# Residue replacements in a minibinder against an actinomycete alcohol dehydrogenase-like protein

The target was an alcohol dehydrogenase-like C-terminal domain-containing protein from Actinomycetes.

Target sequence: MSTETIAGAGMHVPLDQDVDPVLAATLEPIATGTNGARQTGIGAGEGALVTGAGPIGLGAVVELVARGADPIVVSDPSAIRREIALAYGATVAVDPRETDPVAVWRDLAGGKRLHVVEASGARLLSDLIASVPPHTVISVVGANAEPEAIRTMTAVVNNITLKFVCGPVYGETRYEGVWRAYEHLRAGRYDPALMVTAYTGLAGARAAFEALRPRDGATEQVKILILPDLDTDELLTPQQAGFASALHATSS

Starting minibinder, the first baseline: GSRALKRLIAILLNQVIDFVQQFIQGSDDDEELEEAIEKAEELFEFNKEFVKKYVKNPGFKFFEDVIELIVETNEFLIEELKEYF

Here is the predicted structure of the unmutated complex.
């Protein structure tokens, strides 16, 4: 990408006028999810499944919508994450503990090619390989500290592609991924305030990490924003912190 | 601190949360999760000081500098967390 393109996208706006922590804090995970979606090679009208609707999975939804994917199925055990995925443009969102997301995709789009973005980091690859149609591309963006065994015979027989995708940096120019996320933000393709489900101060960092740990596979927060100006060690709702979103306002 | 500095600290500190979440969201081992959280707290404090030093650079003036900072912090976090996990 040329320097001219980067400069044109940024417009050289002074920091005090353009930096909003709510808006800017979403750039990295949106960039990561955008790259995950891009790496599937999906074309307009083709079908997608996003497993995991944390910030990275939501970024994949934003990019998939921008690419004209149809349908977009999202899978996450968390009700709030599914609601936000729908607001970001997913066609349907399912709880994988109750419903097989590949079966739902098949019912909606059975003749279309499937492109998967695995953004949860759960050990889903063996199950996905066993259930997706032949020639599926699985873009793996989610990370897990634990190894996962896969059945190579199943993958070979069905011509499954696993493509491991690291953040917005590798496989692109240094700036392209984050600039794409900024383009999404400036174009209004997602509402960053919907993604931020809780706020806390510096003293609340451990509470934020603990709240993001899965419980029974579900995480009932999406993005927790740490604000140095908040003098608290507790997680505050957007309303309690003085922020509002249409989704959070209707839920209170 | 200035309003701009506090906002940049929030952006970059929240990158640490995003990275740690990628690694712990798929784990169900409480000991591994606790160790990852402790490492993230260390990176949180390091990253906070890194941002303060970076922003005091007299060349740091425009939103393009914020994009570059996000990218450089991402690369740092990848290297730090890669060896941990």

All structures and binding effects described here were predicted by computation; none was measured.

## Gln22Tyr

The first candidate replaced Gln22, in helix 1 of the binder, with tyrosine. Its predicted affinity was higher than that of the starting design, and it became the new baseline. Gln22 had only grazed Ile56, Ala143 and Asn144 of the target. Tyr22 lay firmly against Ile56 and Ala143 and hydrogen-bonded to the backbone of Val141. A large aromatic ring that also carries a hydroxyl probably suited this site, which offers both nonpolar surface and exposed backbone.

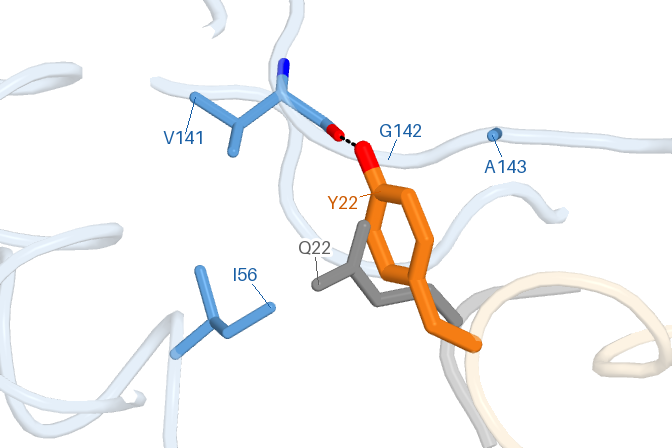
Close-up of Gln22Tyr, with the old side chain in gray, the new one in orange and target residues Ile56, Val141, Gly142 and Ala143 in blue. In every panel, a dashed line is a polar contact in that particular model; a bond that most other predictions lack is treated as absent in the text.

## Asn14Tyr

In the next candidate, Asn14 of helix 1 became tyrosine. The replacement was predicted to bind more weakly, so the baseline was kept. Asn14 had rested on the target's Leu225 and Ile226, and its side chain had hydrogen-bonded to the backbone of Ile226. Tyr14 touched Ala25 and Lys223 instead, and that hydrogen bond was gone. The bond from Tyr22 to Val141 disappeared as well. A small polar side chain probably fitted this strand edge better than a bulky ring.

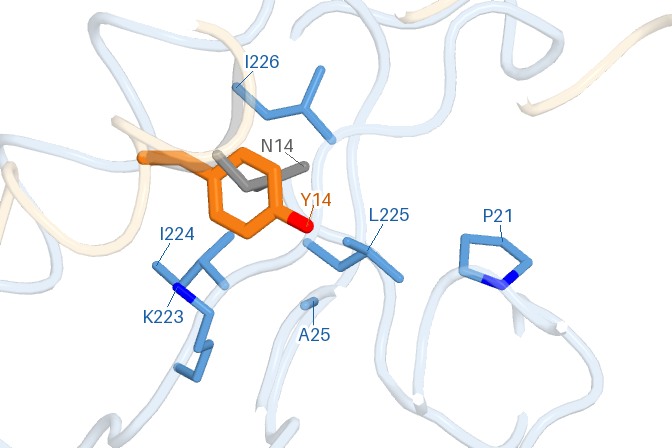
Close-up of Asn14Tyr beside target residues Pro21, Ala25, Lys223, Ile224, Leu225 and Ile226.

## Ile17Phe/Gly26Asn/Glu34Asp

Three replacements were combined here: Ile17Phe in helix 1, Gly26Asn in the loop that follows it, and Glu34Asp in helix 2. The candidate ranked higher than the baseline and took its place. Phe17 kept the contacts of Ile17 with the target's Phe209 and Ile226 and added Ala208 and Leu212. Asn26 hydrogen-bonded to the backbone of Gly121 and Ala143, where Gly26 had offered little. Asp34 preserved the salt bridge that Glu34 had made with Arg206. The larger nonpolar surface of Phe17 may have helped, but the three effects cannot be separated.

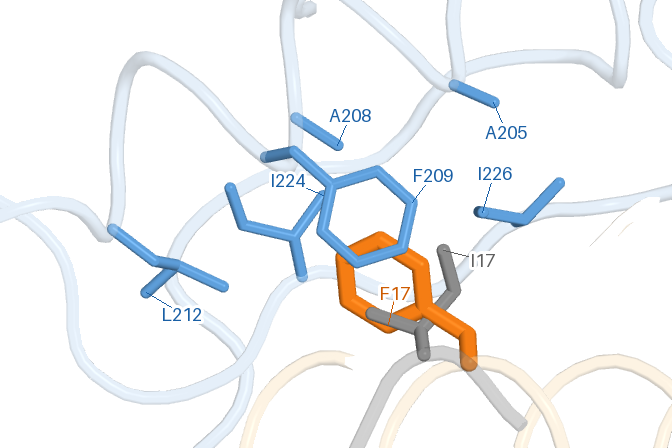
Close-up of Ile17Phe with target residues Ala205, Ala208, Phe209, Leu212, Ile224 and Ile226.

## Asp28Glu/Leu69Gln/Phe76Leu

This candidate carried Asp28Glu in the loop between helices 1 and 2, and Leu69Gln and Phe76Leu in helix 3. The set was predicted to destabilize the complex severely, and the baseline stood. The backbone of Asp28 had hydrogen-bonded to the target's Arg213, whereas Glu28 formed a salt bridge with Arg123 in a shifted pose. Neither position 69 nor position 76 held a steady contact with the target before or after. The new salt bridge evidently did not compensate for the shift, during which Tyr22 and Asn26 lost backbone hydrogen bonds. Which replacement caused it remains open.

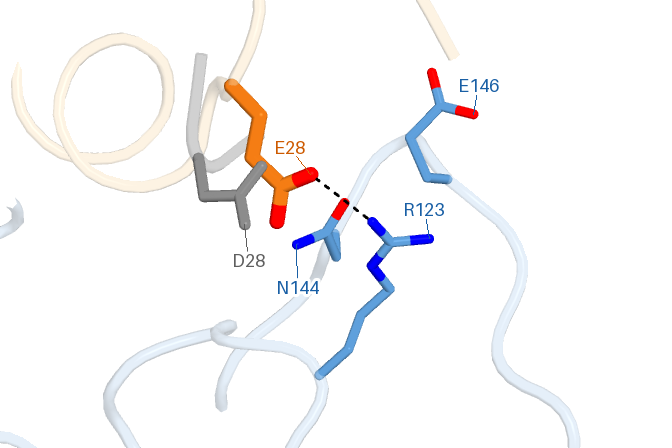
Close-up of Asp28Glu, with the old binder laid onto the new pose, near target residues Arg123, Asn144 and Glu146.

## Gln15Arg

Gln15, in helix 1, was replaced with arginine. Predicted affinity was far lower, and the baseline was unchanged. Gln15 had only brushed the target's Glu28; Arg15 lay against it and formed a salt bridge. Opposite charges would ordinarily favor such a pairing, yet the whole pose moved and contacts along helix 1 were rearranged. The local contacts therefore do not explain the result.

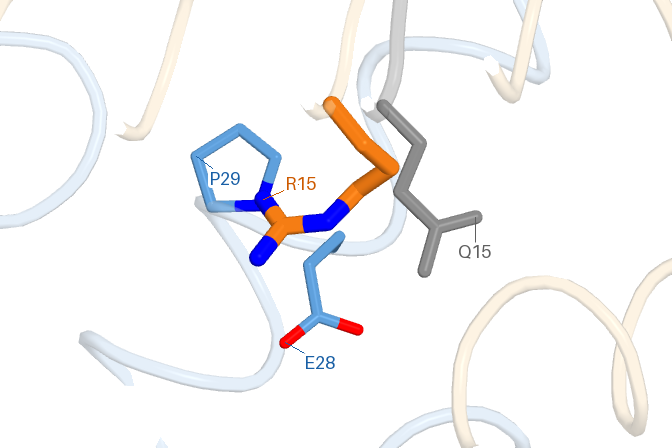
Close-up of Gln15Arg beside target residues Glu28 and Pro29.

## Leu33Tyr/Phe44Trp/Phe63Leu

The next candidate joined Leu33Tyr and Phe44Trp, both in helix 2, to Phe63Leu in helix 3. Its predicted affinity was essentially unchanged, and it was not carried forward. Tyr33 kept contact with the target's Arg213 but lost Phe209 and Glu210. Trp44 gained Ala205 and Ile226, which Phe44 had not steadily reached. Leu63 gave up Leu15, Val19 and Leu27, while retaining Tyr182 and the backbone hydrogen bond to Val13. Gains and losses may have offset one another.

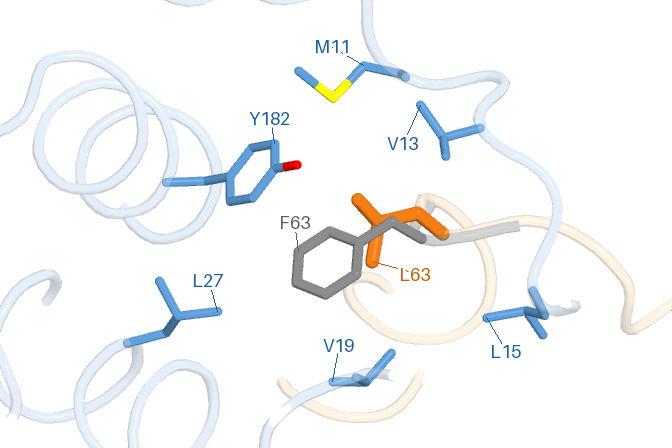
Close-up of Phe63Leu with target residues Met11, Val13, Leu15, Val19, Leu27 and Tyr182.

## Tyr54Lys/Phe63Ala

Here Tyr54Lys, in helix 2, accompanied Phe63Ala, in helix 3. The candidate ranked level with the baseline, which was retained. Position 54 made no steady contact with the target in either form. Ala63 kept only Tyr182, losing the other nonpolar neighbors of Phe63 and the backbone hydrogen bond to Val13. So large a local loss with so little predicted effect suggests that the ring of Phe63 contributed modestly, unless Lys54 masked a cost.

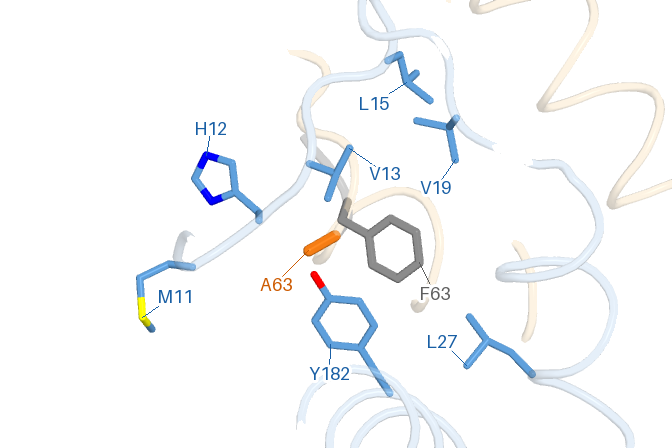
Close-up of Phe63Ala with target residues Met11, His12, Val13, Leu15, Val19, Leu27 and Tyr182.

## Gln21Leu/Asp30Glu

Two replacements were paired: Gln21Leu in helix 1 and Asp30Glu at helix 2. Together they were predicted to bind more tightly than the baseline, and the candidate replaced it. Gln21 had rested on the target's Phe209 and Leu212; Leu21 kept both and added Arg213. Asp30 had paired with Arg213, while Glu30 paired with Arg206, and both lay near the like-charged Glu210. Leucine's nonpolar side chain probably suited Phe209 and Leu212 better than glutamine's polar one, although the share due to Glu30 is unknown.

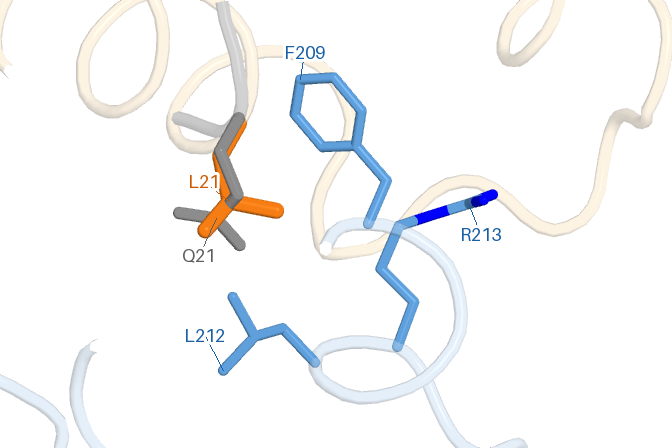
Close-up of Gln21Leu with target residues Phe209, Leu212 and Arg213.

## Val16Leu

Val16, in helix 1, was replaced with leucine. The complex was predicted to be much less stable, and the baseline was kept. Neither side chain held a steady contact with the target, yet the pose shifted, and Ile11, Gln15 and Phe62 of the binder lost contacts with Val22, Glu28 and Pro21 respectively. The extra bulk may have disturbed the binder's own packing, though the target contacts cannot show this.

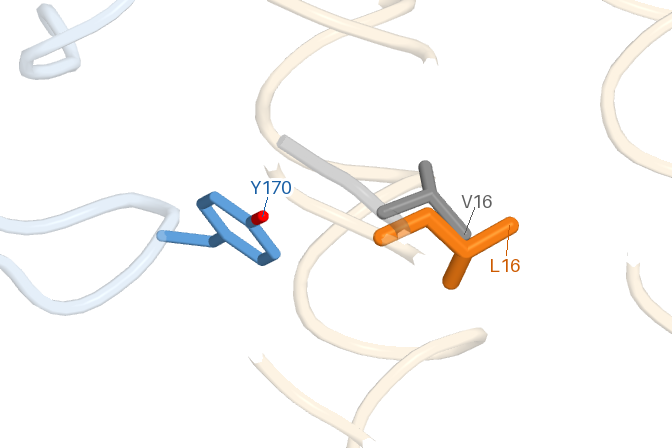
Close-up of Val16Leu, with target residue Tyr170 drawn.

## Gln15Arg on the Leu21/Glu30 baseline

Gln15Arg was tried again, now on the baseline containing Leu21 and Glu30. It again ranked far lower, and the baseline did not change. Both Gln15 and Arg15 lay against the target's Glu28, but this time no salt bridge formed. In helix 3, Ile70 lost its contact with Leu27, and Asn74 lost its contact with Glu28. These losses seem too small to account for the whole drop.

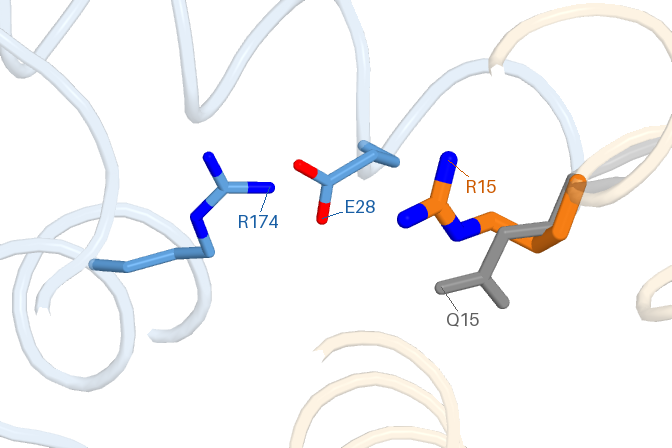
Close-up of Gln15Arg on the newer baseline, with target residues Glu28 and Arg174.

## Gln15Arg/Ile78Gln

This candidate combined Gln15Arg with Ile78Gln, near the end of helix 3. Predicted affinity was once more far lower, and the baseline remained. Arg15 did form a salt bridge with the target's Glu28 here, while Ile11 lost Ala24 and Asn74 lost Glu28. Position 78 made only marginal contact with the target in both forms. With or without the salt bridge, arginine at position 15 accompanied a large predicted loss.

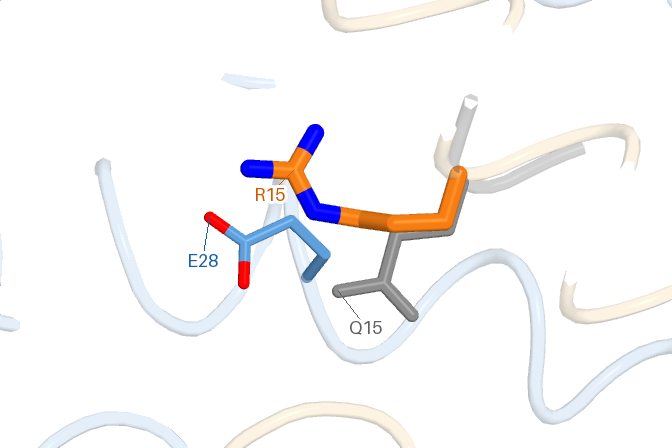
Close-up of Gln15Arg, from the candidate that also carried Ile78Gln, beside target residue Glu28.

## Leu77Met

Leu77, in helix 3, became methionine. The replacement was predicted to weaken binding, and the baseline was retained. Neither residue touched the target steadily. Nearby, Glu68 gained a hydrogen bond to Tyr175 and Glu75 a salt bridge with Arg174, while Ala10, Ile67 and Val71 each lost a nonpolar contact. The contacts give no clear reason for the decline.

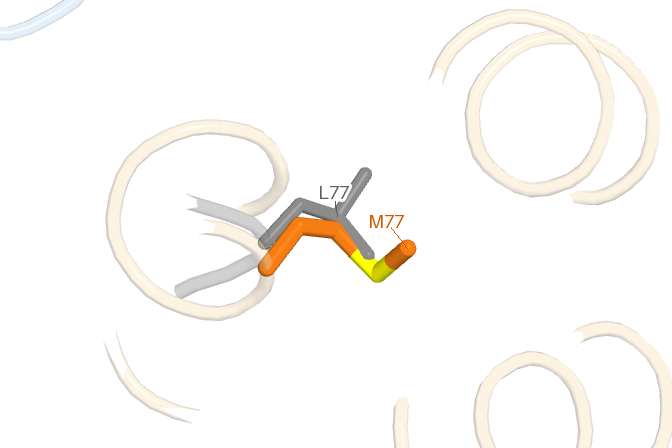
Close-up of Leu77Met, where no target residue is close enough to be drawn.

## Leu21Val/Asp28Gln/Ile78Pro

Leu21Val in helix 1, Asp28Gln in the following loop and Ile78Pro in helix 3 were introduced together. The candidate ranked far below the baseline, which stood. Leu21 had rested on the target's Phe209, Leu212 and Arg213, whereas Asp28 and Ile78 had made only slight contact. With the replacements, the modelled complex was too uncertain for new contacts to be read. Proline is poorly tolerated within helices, so Ile78Pro may have contributed, but the set does not isolate it.

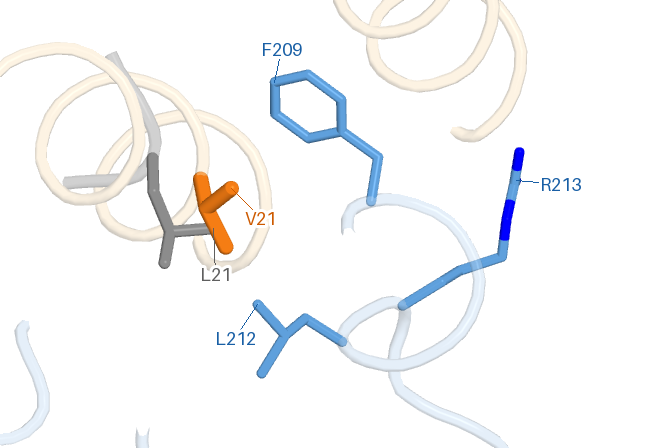
Close-up of Leu21Val with target residues Phe209, Leu212 and Arg213.

## Tyr22Leu/Phe44Gln/Val71Ile

This candidate carried Tyr22Leu in helix 1, Phe44Gln in helix 2 and Val71Ile in helix 3. It was predicted to bind far more weakly, and the baseline was kept. Tyr22 had lain against the target's Ile56, Val141, Gly142 and Ala143, with hydrogen bonds to the backbone of Val141 and Ala143; Leu22 merely skimmed Ala143. Gln44 lost the slight contact of Phe44 with Leu202, and Ile71 kept Tyr175 but not Arg174 or Val178. Leucine cannot hydrogen-bond through its side chain, which probably mattered at position 22, though the pose also shifted and the replacements came together.

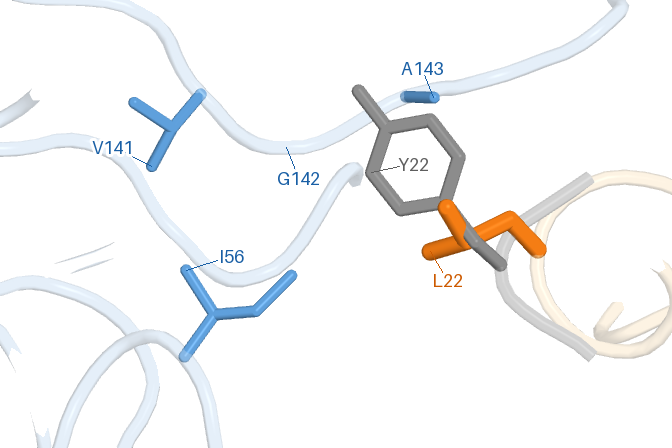
Close-up of Tyr22Leu with target residues Ile56, Val141, Gly142 and Ala143.

## Leu8Phe

Leu8, in helix 1, was replaced with phenylalanine. Predicted affinity fell sharply, and the baseline was unchanged. Leu8 had no steady contact with the target, whereas Phe8 reached Met11. The pose shifted, however, and Ile11 lost Val22 and Ala25. The larger ring may have been hard to accommodate; one added nonpolar contact did not offset the change.

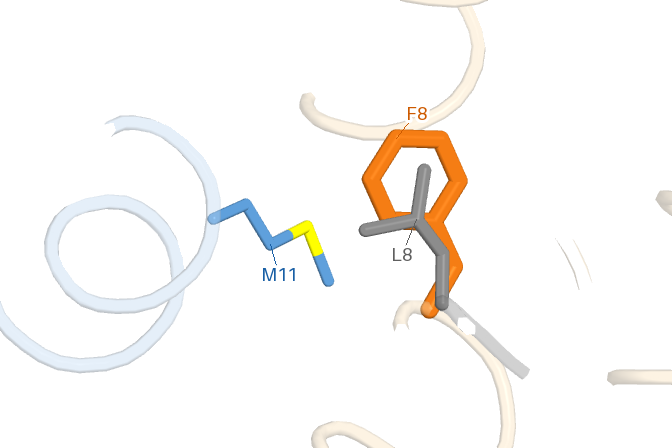
Close-up of Leu8Phe beside target residue Met11.

## Ile24Leu/Leu33Ile/Ile67Gln

Ile24Leu in helix 1, Leu33Ile in helix 2 and Ile67Gln in helix 3 formed the next candidate. It ranked lower than the baseline and was not adopted. Leu24 kept the target's Phe209 but lost Arg213, including a backbone hydrogen bond. Ile33 likewise kept Phe209 but lost Arg206 and Arg213. Ile67 had rested on Tyr175, Val178, Trp179 and Tyr182, of which Gln67 retained only Val178. A polar side chain probably suited that largely nonpolar patch poorly, but the three contributions remain unresolved.

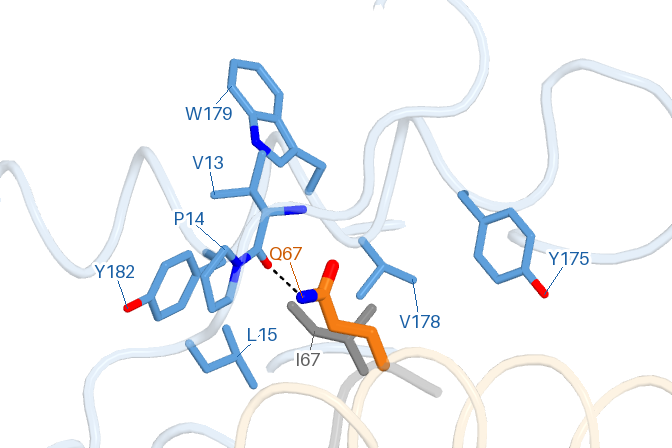
Close-up of Ile67Gln with target residues Val13, Pro14, Leu15, Tyr175, Val178, Trp179 and Tyr182.

## The best design

The best design was the baseline established by Gln21Leu/Asp30Glu. It also carried Gln22Tyr and Ile17Phe/Gly26Asn/Glu34Asp, and its predicted affinity was far higher than that of the starting design.

Best design: GSRALKRLIAILLNQVFDFVLYFIQNSDDEEELDEAIEKAEELFEFNKEFVKKYVKNPGFKFFEDVIELIVETNEFLIEELKEYF

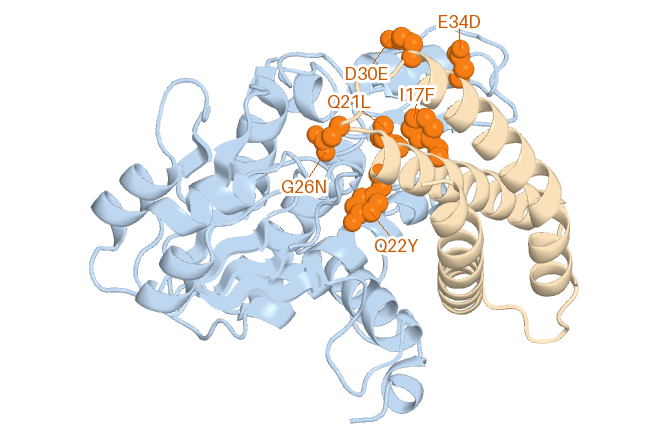
The whole complex, with the target in pale blue, the binder in pale orange and the side chains that differ from the starting design as orange spheres.

## What this target wants from a binder

The predictions favor a helix 1 that presents nonpolar bulk to the target's Phe209, Leu212 and Ile226. Phe17 and Leu21 filled that role, though each arrived with other replacements. Position 22 favored tyrosine, which joined contact with Ile56 to hydrogen bonding with the 141–143 backbone. Gln22Tyr showed this alone; the loss with Leu22 agreed, but in company. At position 14, asparagine was preferred to tyrosine.

Acidic side chains suited the target's basic residues: Asp18 paired with Lys223, and Glu30 and Asp34 with Arg206. Charge matching was not sufficient, however, since Arg15 opposite Glu28 was strongly disfavored in all three candidates that carried it. In helix 3, Ile67 met a largely nonpolar patch, and glutamine there coincided with weaker predicted binding. Position 63 appeared tolerant, as leucine and alanine each left the prediction about level, albeit alongside other replacements.

Positions without steady target contact also needed care. Val16Leu and Leu8Phe each brought a large predicted loss, and Leu77Met a plain one. The predictions therefore favor leaving these residues alone, and avoiding any new contact or salt bridge that comes at the expense of the overall pose.